The starting design is a 91-residue helical minibinder with no reliably predicted position on its target, an alphaproteobacterial NIF system FeS cluster assembly NifU N-terminal domain-containing protein. All structures and binding effects here are computed, not measured.

Target sequence: MLDDIYNRRILELAADIPRLGRLEGPDASATAHSRLCGSTVTVDLALGPDDTVTDFAHEVRACALGQASSSLMARHVVGTSAEDLRRLREAVRSMLKEGAAAPDGRWADFAVLEPVRDFRARHASTLLTFDAVVDALDQIAAKRQAA

Starting binder sequence: GKKEKEKLFYRQLRQLKNLLPKVTNPSIKEKAEWEIESFAKMIEDAISLNGSDEFYDYVEWRGENSLSFLFYVLQEKDGLTYEQVEEIANQ

The two are predicted to dock like this:
């Protein structure tokens, strides 16, 4: 039943997603959507004045890979700077799409997604949470620049 | 071919529907319900819109992914053996 990309860790992450729900009064909300499968991830972010995430919640309607990606994001996002989150999204995207090295150090958990690299049709659902987080960060940055 | 994959899709859908009632965690069950409904709609879209081979491959993968997840959950969260899960799926 399991294939090459469904290691035990992916299934564990998908079965135990932290921070499900919505924030009351977030600084921004964003939804990422996969046209291929109809999956959606909606994130709510609260960002401190130093551009570090102070709170996070999300609603996840995705396959197990999207659920696992969202689970990883939720475990790491609070306490992370906007700049580091943008770099994280790019690191995961390039790992999947360009064969770049998997994230390491504090981001080593995200290396569990590396096998998805070989399954192009599955990249979009895997990236939804990262896309939604960056979208929310862009919204906050735009509001702060306009002020 | 596509006809063989369609037979597989409906078998996967039946297996998912057989397993879903055994899931006890409400949050997991709600997400699984959405996933199964989404999968059923993707099957209908593949057939009614004469979907591409790439889309058929994706639908097959969604079925496999959903089954792998429910097999895991039922074993790890609900205490069933692999054989018990397999038996339920194939009823």
């Amino acid at each position: 039943m399991l294939d090459d990309i469904y290691n035990r860790r992916i299934l564990e992450l998908a079965a135990d997603i932290p921070r499900l729900g919505r924030l009351e009064g977030p600084d921004a909300s964003a939804t990422a959507h996969s046209r291929l499968c109809g999956s959606t991830v909606t994130v709510d972010l609260a960002l401190g004045p130093d551009d570090t995430v102070t709170d996070f919640a999300h609603e996840v309607r995705a396959c197990a890979l999207g659920q696992a990606s969202s689970s990883l994001m939720a475990r790491h996002v609070v306490g992370t700077s906007a700049e580091d989150l943008r770099r994280l999204r790019e690191a995961v995207r390039s790992m999947l799409k360009e064969g770049a090295a998997a994230p390491d150090g504090r981001w080593a958990d995200f290396a569990v997604l590396e096998p998805v690299r070989d399954f192009r049709a599955r990249h979009a659902s895997t990236l939804l949470t990262f896309d939604a987080v960056v979208d929310a960060l862009d919204q906050i940055a735009a509001k702060r620049q306009a002020a | 071919g596509k006809k063989e994959k369609e037979k597989l899709f409906y078998r996967q859908l039946r297996q998912l529907k057989n397993l879903l009632p055994k899931v006890t965690n409400p949050s997991i069950k709600e997400k699984a319900e959405w996933e199964i409904e989404s999968f059923a709609k993707m099957i209908e879209d593949a057939i009614s819109l004469n979907g591409s081979d790439e889309f058929y491959d994706y639908v097959e993968w969604r079925g496999e992914n959903s089954l792998s997840f429910l097999f895991y959950v039922l074993q790890e969260k609900d205490g069933l053996t692999y054989e018990q899960v397999e038996e339920i799926a194939n009823q």

Each variant is made from and compared with the working design, the best so far. Replacements are always in the binder.

## Variant 1

Problem: Phe69, in helix 3, has no assignable contacts yet. What does changing phenylalanine 69 to methionine do to binding?

Solution: It weakens predicted binding. The binder's placement remains uncertain, so contacts cannot explain why.

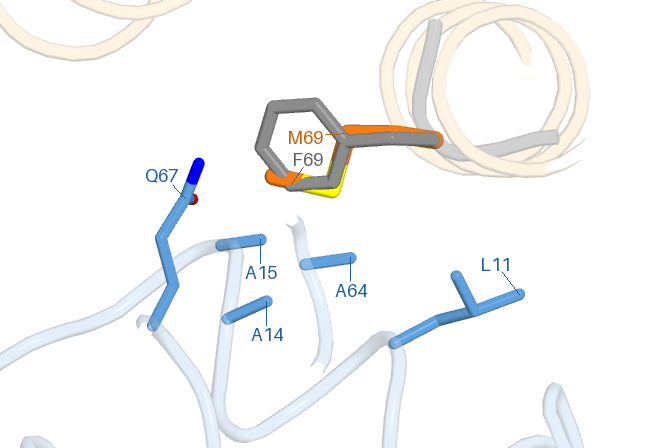
Phenylalanine 69 (gray) to methionine (orange), with target residues including Leu11, Ala14 and Ala64 in blue. These views use one predicted model apiece and draw its polar contacts as dashes; the discussion ignores those that don't recur across predictions.

## Variant 2

Problem: Val73, also in helix 3, likewise lacks defined partners. Is changing phenylalanine 69 to valine and valine 73 to isoleucine deleterious?

Solution: Yes, it is predicted to be deleterious. Again, no dependable placement emerges to suggest a cause.

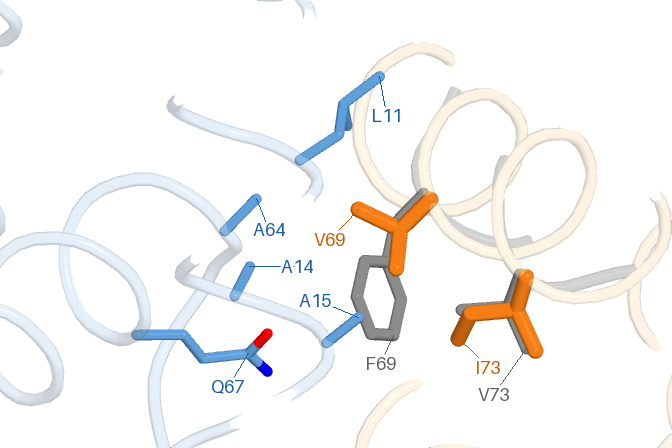
Phenylalanine 69 to valine and valine 73 to isoleucine, with target Leu11, Ala15 and Ala64.

## Variant 3

Problem: Ser38 sits in helix 2, its contacts undetermined. Does serine 38 to asparagine improve binding, or is it a liability?

Solution: It greatly improves predicted binding and enters the working design. The binder now has a defined position, with Asn38 hydrogen-bonding to the backbone of target Cys37. A side chain larger than serine may reach this loop better.

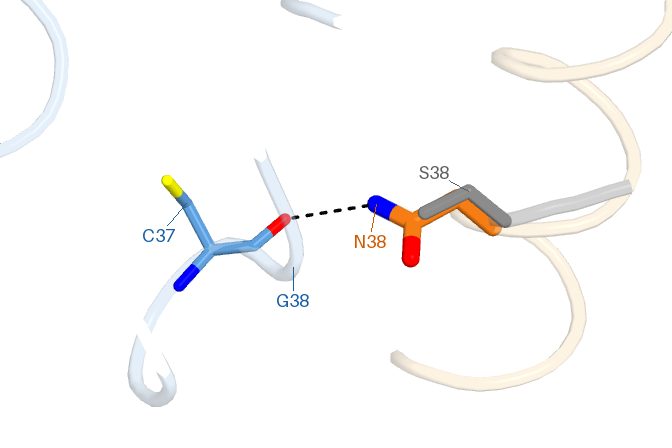
Serine 38 to asparagine, with target Cys37 and Gly38.

## Variant 4

Problem: Ile28 (helix 2) touches target Ala15, and Tyr58 (helix 3) rests against target Cys37 and Ala121. Is isoleucine 28 to leucine with tyrosine 58 to glutamate affinity-enhancing, affinity-reducing or neutral?

Solution: Strongly affinity-reducing, as modelled. Leu28 keeps its contact, while Glu58 meets target Leu36 and Cys37 and forms a salt bridge with target Arg122. Other contacts shift, with binder Trp34 losing target Ser39 and binder Phe69 losing target Ala64. An ion pair may not compensate for aromatic packing, though neither replacement is tested alone.

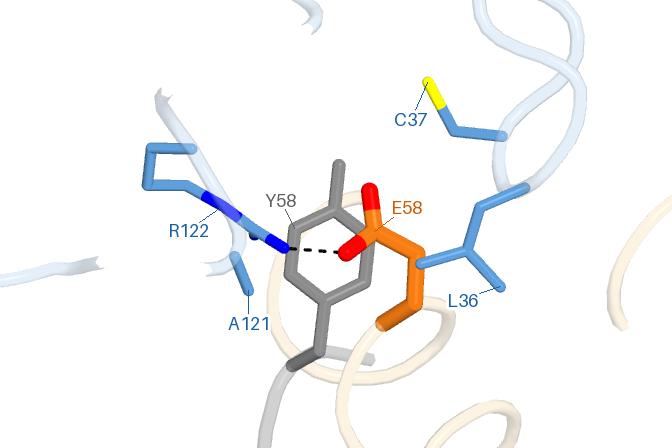
Tyrosine 58 to glutamate, with target Leu36, Cys37, Ala121 and Arg122.

## Variant 5

Problem: Glu30, in helix 2, forms a salt bridge with target Arg61. Can you explain what glutamate 30 to valine does to binding?

Solution: It severely impairs predicted binding. Val30 makes no lasting contact, probably because a short, uncharged side chain cannot pair with the arginine.

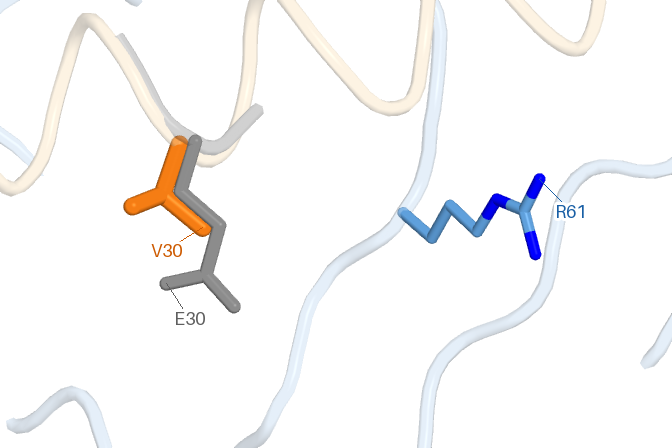
Glutamate 30 to valine, with target Arg61.

## Variant 6

Problem: Lys31, in helix 2, touches target Leu20 and lies near the similarly charged target Arg61. How would lysine 31 to arginine change engagement?

Solution: It strengthens predicted engagement and is carried forward. Arg31 hydrogen-bonds to the target's Gln67 and Ala14 backbone and lies against its Ile17. The charge is unchanged, so the gain probably comes from the guanidinium group's reach and multiple hydrogen-bond donors.

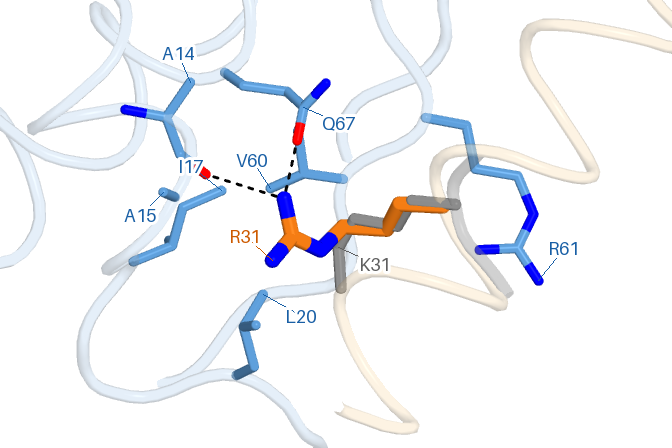
Lysine 31 to arginine, with target Ala14, Ile17, Leu20, Arg61 and Gln67.

## Variant 7

Problem: Glu35 (helix 2) grazes target Ala62 and Cys63, and Asn65 (helix 3) hydrogen-bonds to the backbone of target Ala64. What does glutamate 35 to methionine with asparagine 65 to aspartate do to binding?

Solution: The pair strengthens predicted binding, and both are kept. Met35 nestles against target Cys63 and Ala64. Asp65 contacts both, retains the backbone bond and adds a hydrogen bond to target Tyr6. Among other gains and losses, binder Arg31 bonds to the target Ala15 backbone, and binder Lys77 pairs with target Asp16. Better nonpolar packing and extra polar bonds may both contribute.

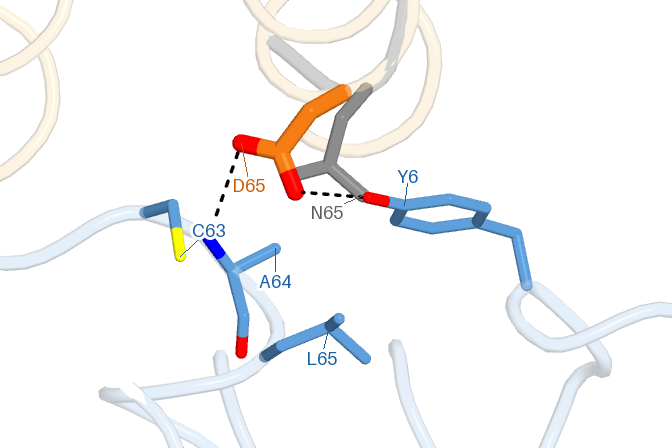
Asparagine 65 to aspartate, with target Tyr6, Cys63 and Ala64.

## Variant 8

Problem: Asn38 bonds to the target Cys37 backbone, and Phe55 (helix 3) touches target Leu36. Is asparagine 38 to isoleucine with phenylalanine 55 to leucine deleterious?

Solution: No, it is predicted to be neutral, and the working design stands. Ile38 only brushes target Cys37 and Gly38, and Leu55 has no stable partner. Binder Arg62 now bonds to that Cys37 backbone, which may compensate.

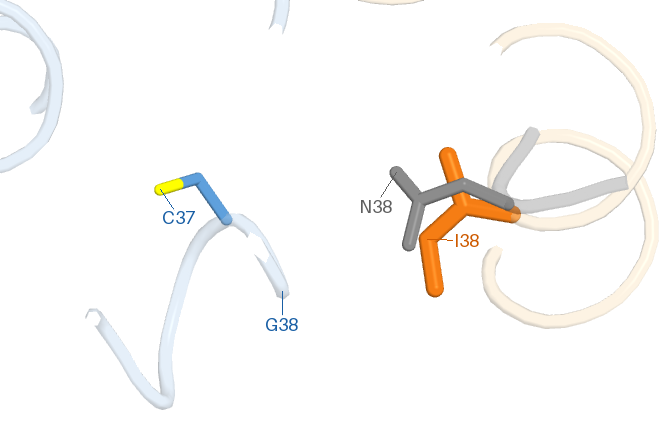
Asparagine 38 to isoleucine, with target Cys37 and Gly38.

## Variant 9

Problem: Glu76, in helix 3, forms a salt bridge with target Arg8. Does glutamate 76 to glutamine improve binding, or is it a liability?

Solution: Neither; predicted binding is similar, and the replacement is not kept. Gln76 hydrogen-bonds to the same arginine, suggesting that the charge is dispensable.

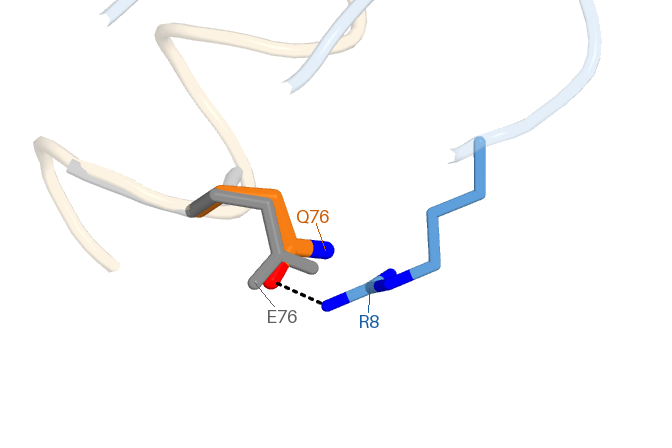
Glutamate 76 to glutamine, with target Arg8.

## Variant 10

Problem: Phe55 lies against target Leu36. Is phenylalanine 55 to leucine alone affinity-enhancing, affinity-reducing or neutral?

Solution: Neutral in the prediction, and not adopted. Leu55 loses the contact and binder Met42 leaves target Cys37, whose backbone gains a bond from binder Arg62. The ring apparently contributes little.

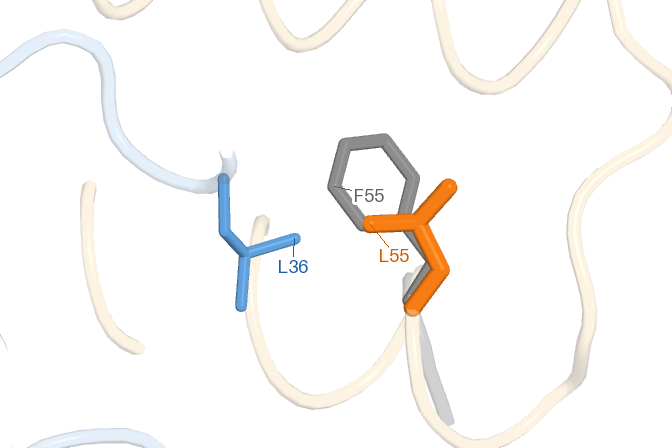
Phenylalanine 55 to leucine, with target Leu36.

## Variant 11

Problem: Trp61, in helix 3, hydrogen-bonds to target Tyr6 and sits among target Tyr6, Cys63, Leu65 and Arg122. What effect does tryptophan 61 to glutamate have?

Solution: It leaves predicted binding about unchanged, so tryptophan stays. Binder Glu61 and Glu64 touch target Leu2, and binder Tyr58 reaches target Arg122. These contacts may offset the lost ring.

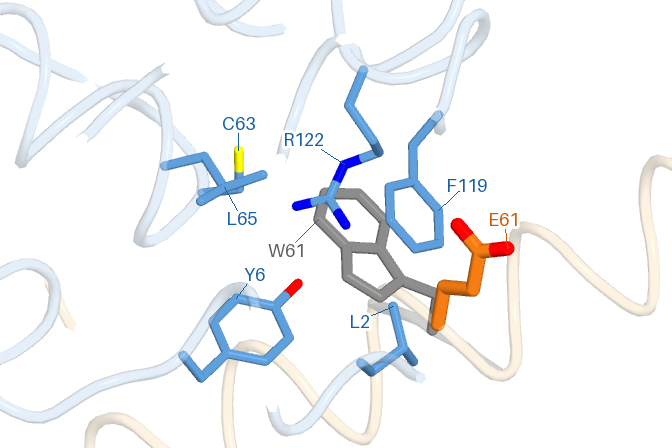
Tryptophan 61 to glutamate, with target Leu2, Tyr6, Leu65 and Arg122.

## Variant 12

Problem: Arg31 engages target Ala14, Ala15, Ile17 and Gln67, while Met35 covers target Cys63 and Ala64. How would arginine 31 to glutamate with methionine 35 to lysine change engagement?

Solution: It weakens modelled engagement. Glu31 bonds only to target Gln67, and Lys35 trades its packing for hydrogen bonds to the target's Gln67 and Ala62 backbone. The new bonds seem insufficient, although this variant cannot apportion the loss.

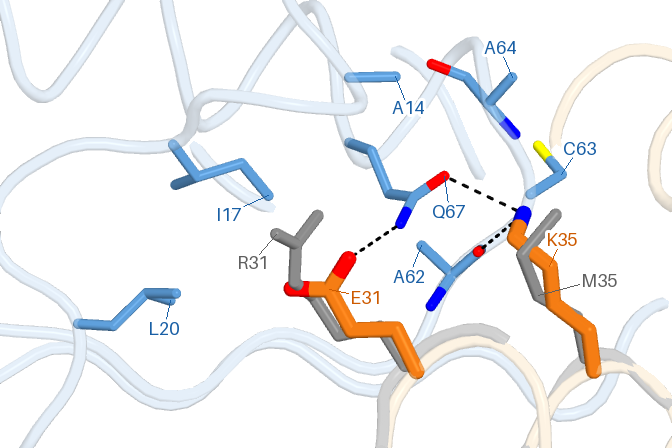
Arginine 31 to glutamate and methionine 35 to lysine, with target Ala14, Ala62, Cys63 and Gln67.

## Variant 13

Problem: Phe55 touches target Leu36, and Lys77 (helix 3) forms a salt bridge with target Asp16. What does phenylalanine 55 to aspartate with lysine 77 to glutamine do to binding?

Solution: Nothing notable; predicted binding holds steady, and neither is retained. Asp55 has no persistent partner, and Gln77 skims target Ala15, which binder Ile28 now contacts. Both original interactions appear expendable.

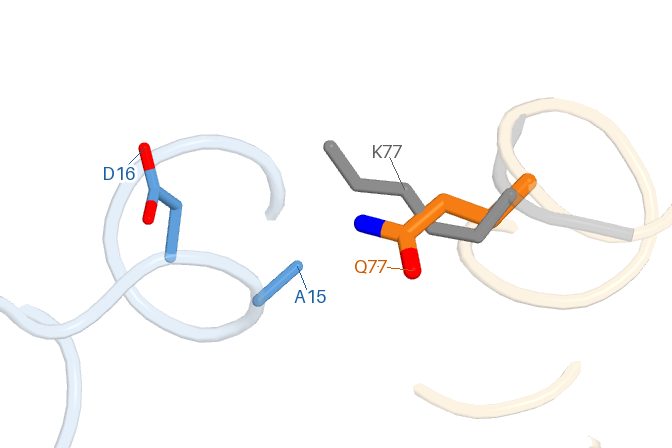
Lysine 77 to glutamine, with target Ala15 and Asp16.

## Variant 14

Problem: Glu76 pairs with target Arg8. Is glutamate 76 to isoleucine deleterious?

Solution: No, the computed effect is neutral, and glutamate stays. Ile76 scarcely reaches the arginine, while binder Asp65 gains a bond to the target Leu65 backbone. Even a polar contact seems optional at position 76.

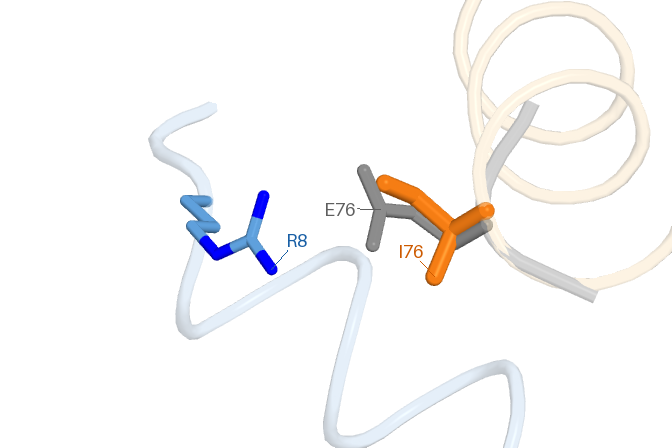
Glutamate 76 to isoleucine, with target Arg8.

## Variant 15

Problem: Arg31 bonds to target Ala14, Ala15 and Gln67, and Trp61 contacts target Tyr6, Cys63, Leu65 and Arg122. Does arginine 31 to serine with tryptophan 61 to leucine improve binding, or is it a liability?

Solution: It is a large predicted liability. Ser31 hardly reaches target Gln67, and Leu61 keeps only target Arg122. Binder Met35 and Asp65 also lose packing against target Ala64. Shrinking both side chains may loosen the interface between them.

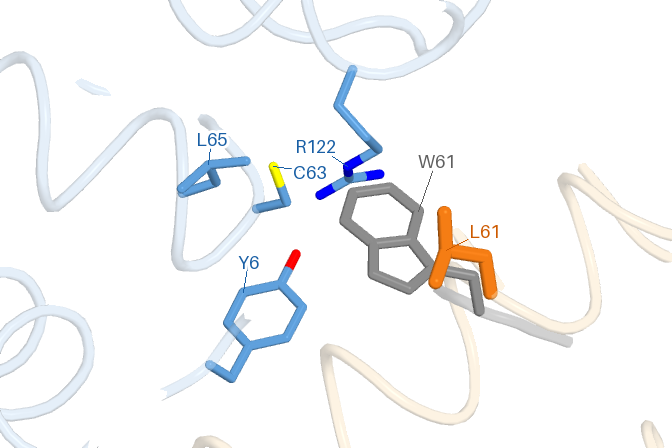
Tryptophan 61 to leucine, with target Tyr6, Cys63, Leu65 and Arg122.

## Variant 16

Problem: Arg31 bonds to the target's Gln67 and its Ala14 and Ala15 backbone. Is arginine 31 to glutamate alone affinity-enhancing, affinity-reducing or neutral?

Solution: Affinity-reducing, by prediction. Glu31 merely rests against target Gln67, and binder Lys77 loses target Asp16. The likely reason is that glutamate cannot donate hydrogen bonds to backbone carbonyls, which could also account for variant 12.

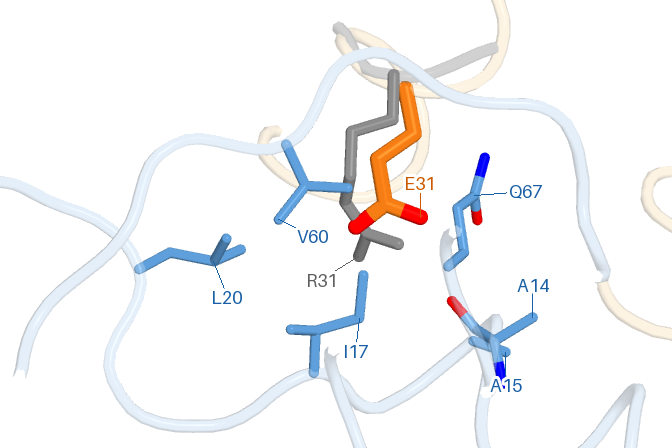
Arginine 31 to glutamate, with target Ala14, Ala15, Ile17 and Gln67.

## Variant 17

Problem: Trp61 spans target Tyr6, Cys63, Leu65 and Arg122, and Phe69 covers target Ala14, Ala15 and Ala64. How would tryptophan 61 to valine with phenylalanine 69 to leucine change engagement?

Solution: It weakens predicted engagement. Val61 touches only target Arg122, and Leu69 exchanges target Ala15 for target Leu11. Smaller aliphatic groups may cover these surfaces less well, but their separate effects are unknown.

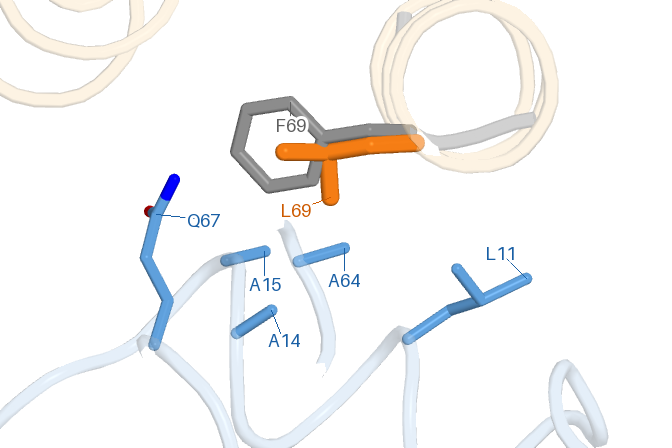
Phenylalanine 69 to leucine, with target Leu11, Ala14, Ala15 and Ala64.

## What the predictions favor

Variant 7 is the best design overall, with a confidently modelled interface and far better predicted binding than the start. It carries serine 38 to asparagine, lysine 31 to arginine, glutamate 35 to methionine and asparagine 65 to aspartate.

Final binder sequence: GKKEKEKLFYRQLRQLKNLLPKVTNPSIKERAEWMIENFAKMIEDAISLNGSDEFYDYVEWRGEDSLSFLFYVLQEKDGLTYEQVEEIANQ

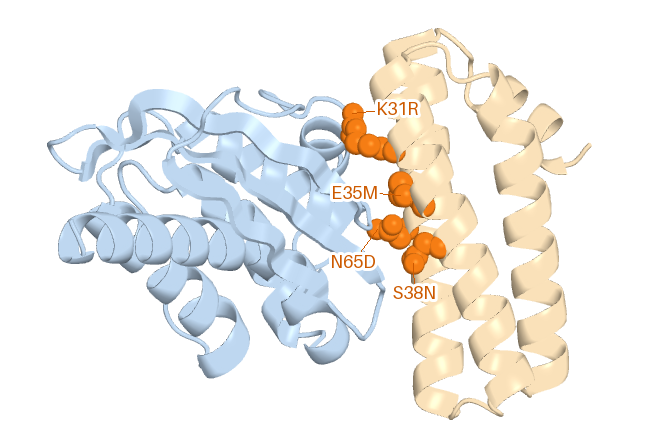
The final complex, with the target pale blue, the binder pale orange and the replaced side chains as orange spheres.

On binder helix 2, the predictions favor glutamate at 30 near target Arg61, arginine at 31 to bond with the target backbone, and something larger than serine at 38 beside target Cys37. Binder Trp34, never varied, covers target Gly38, Ser39, Arg61 and Ala62. Nonpolar Met35 and hydrogen-bonding Asp65 are favored as a pair around target Cys63 and Ala64.

On helix 3, the predictions support keeping aromatic Tyr58, Trp61 and Phe69, although much of that evidence comes from paired replacements, and glutamate is tolerated at 61. Binder positions 55, 76 and 77 look permissive. The predictions argue against valine at 30, reversing the charge at 31, and combining a smaller aliphatic residue at 61 with a smaller side chain at 31 or 69.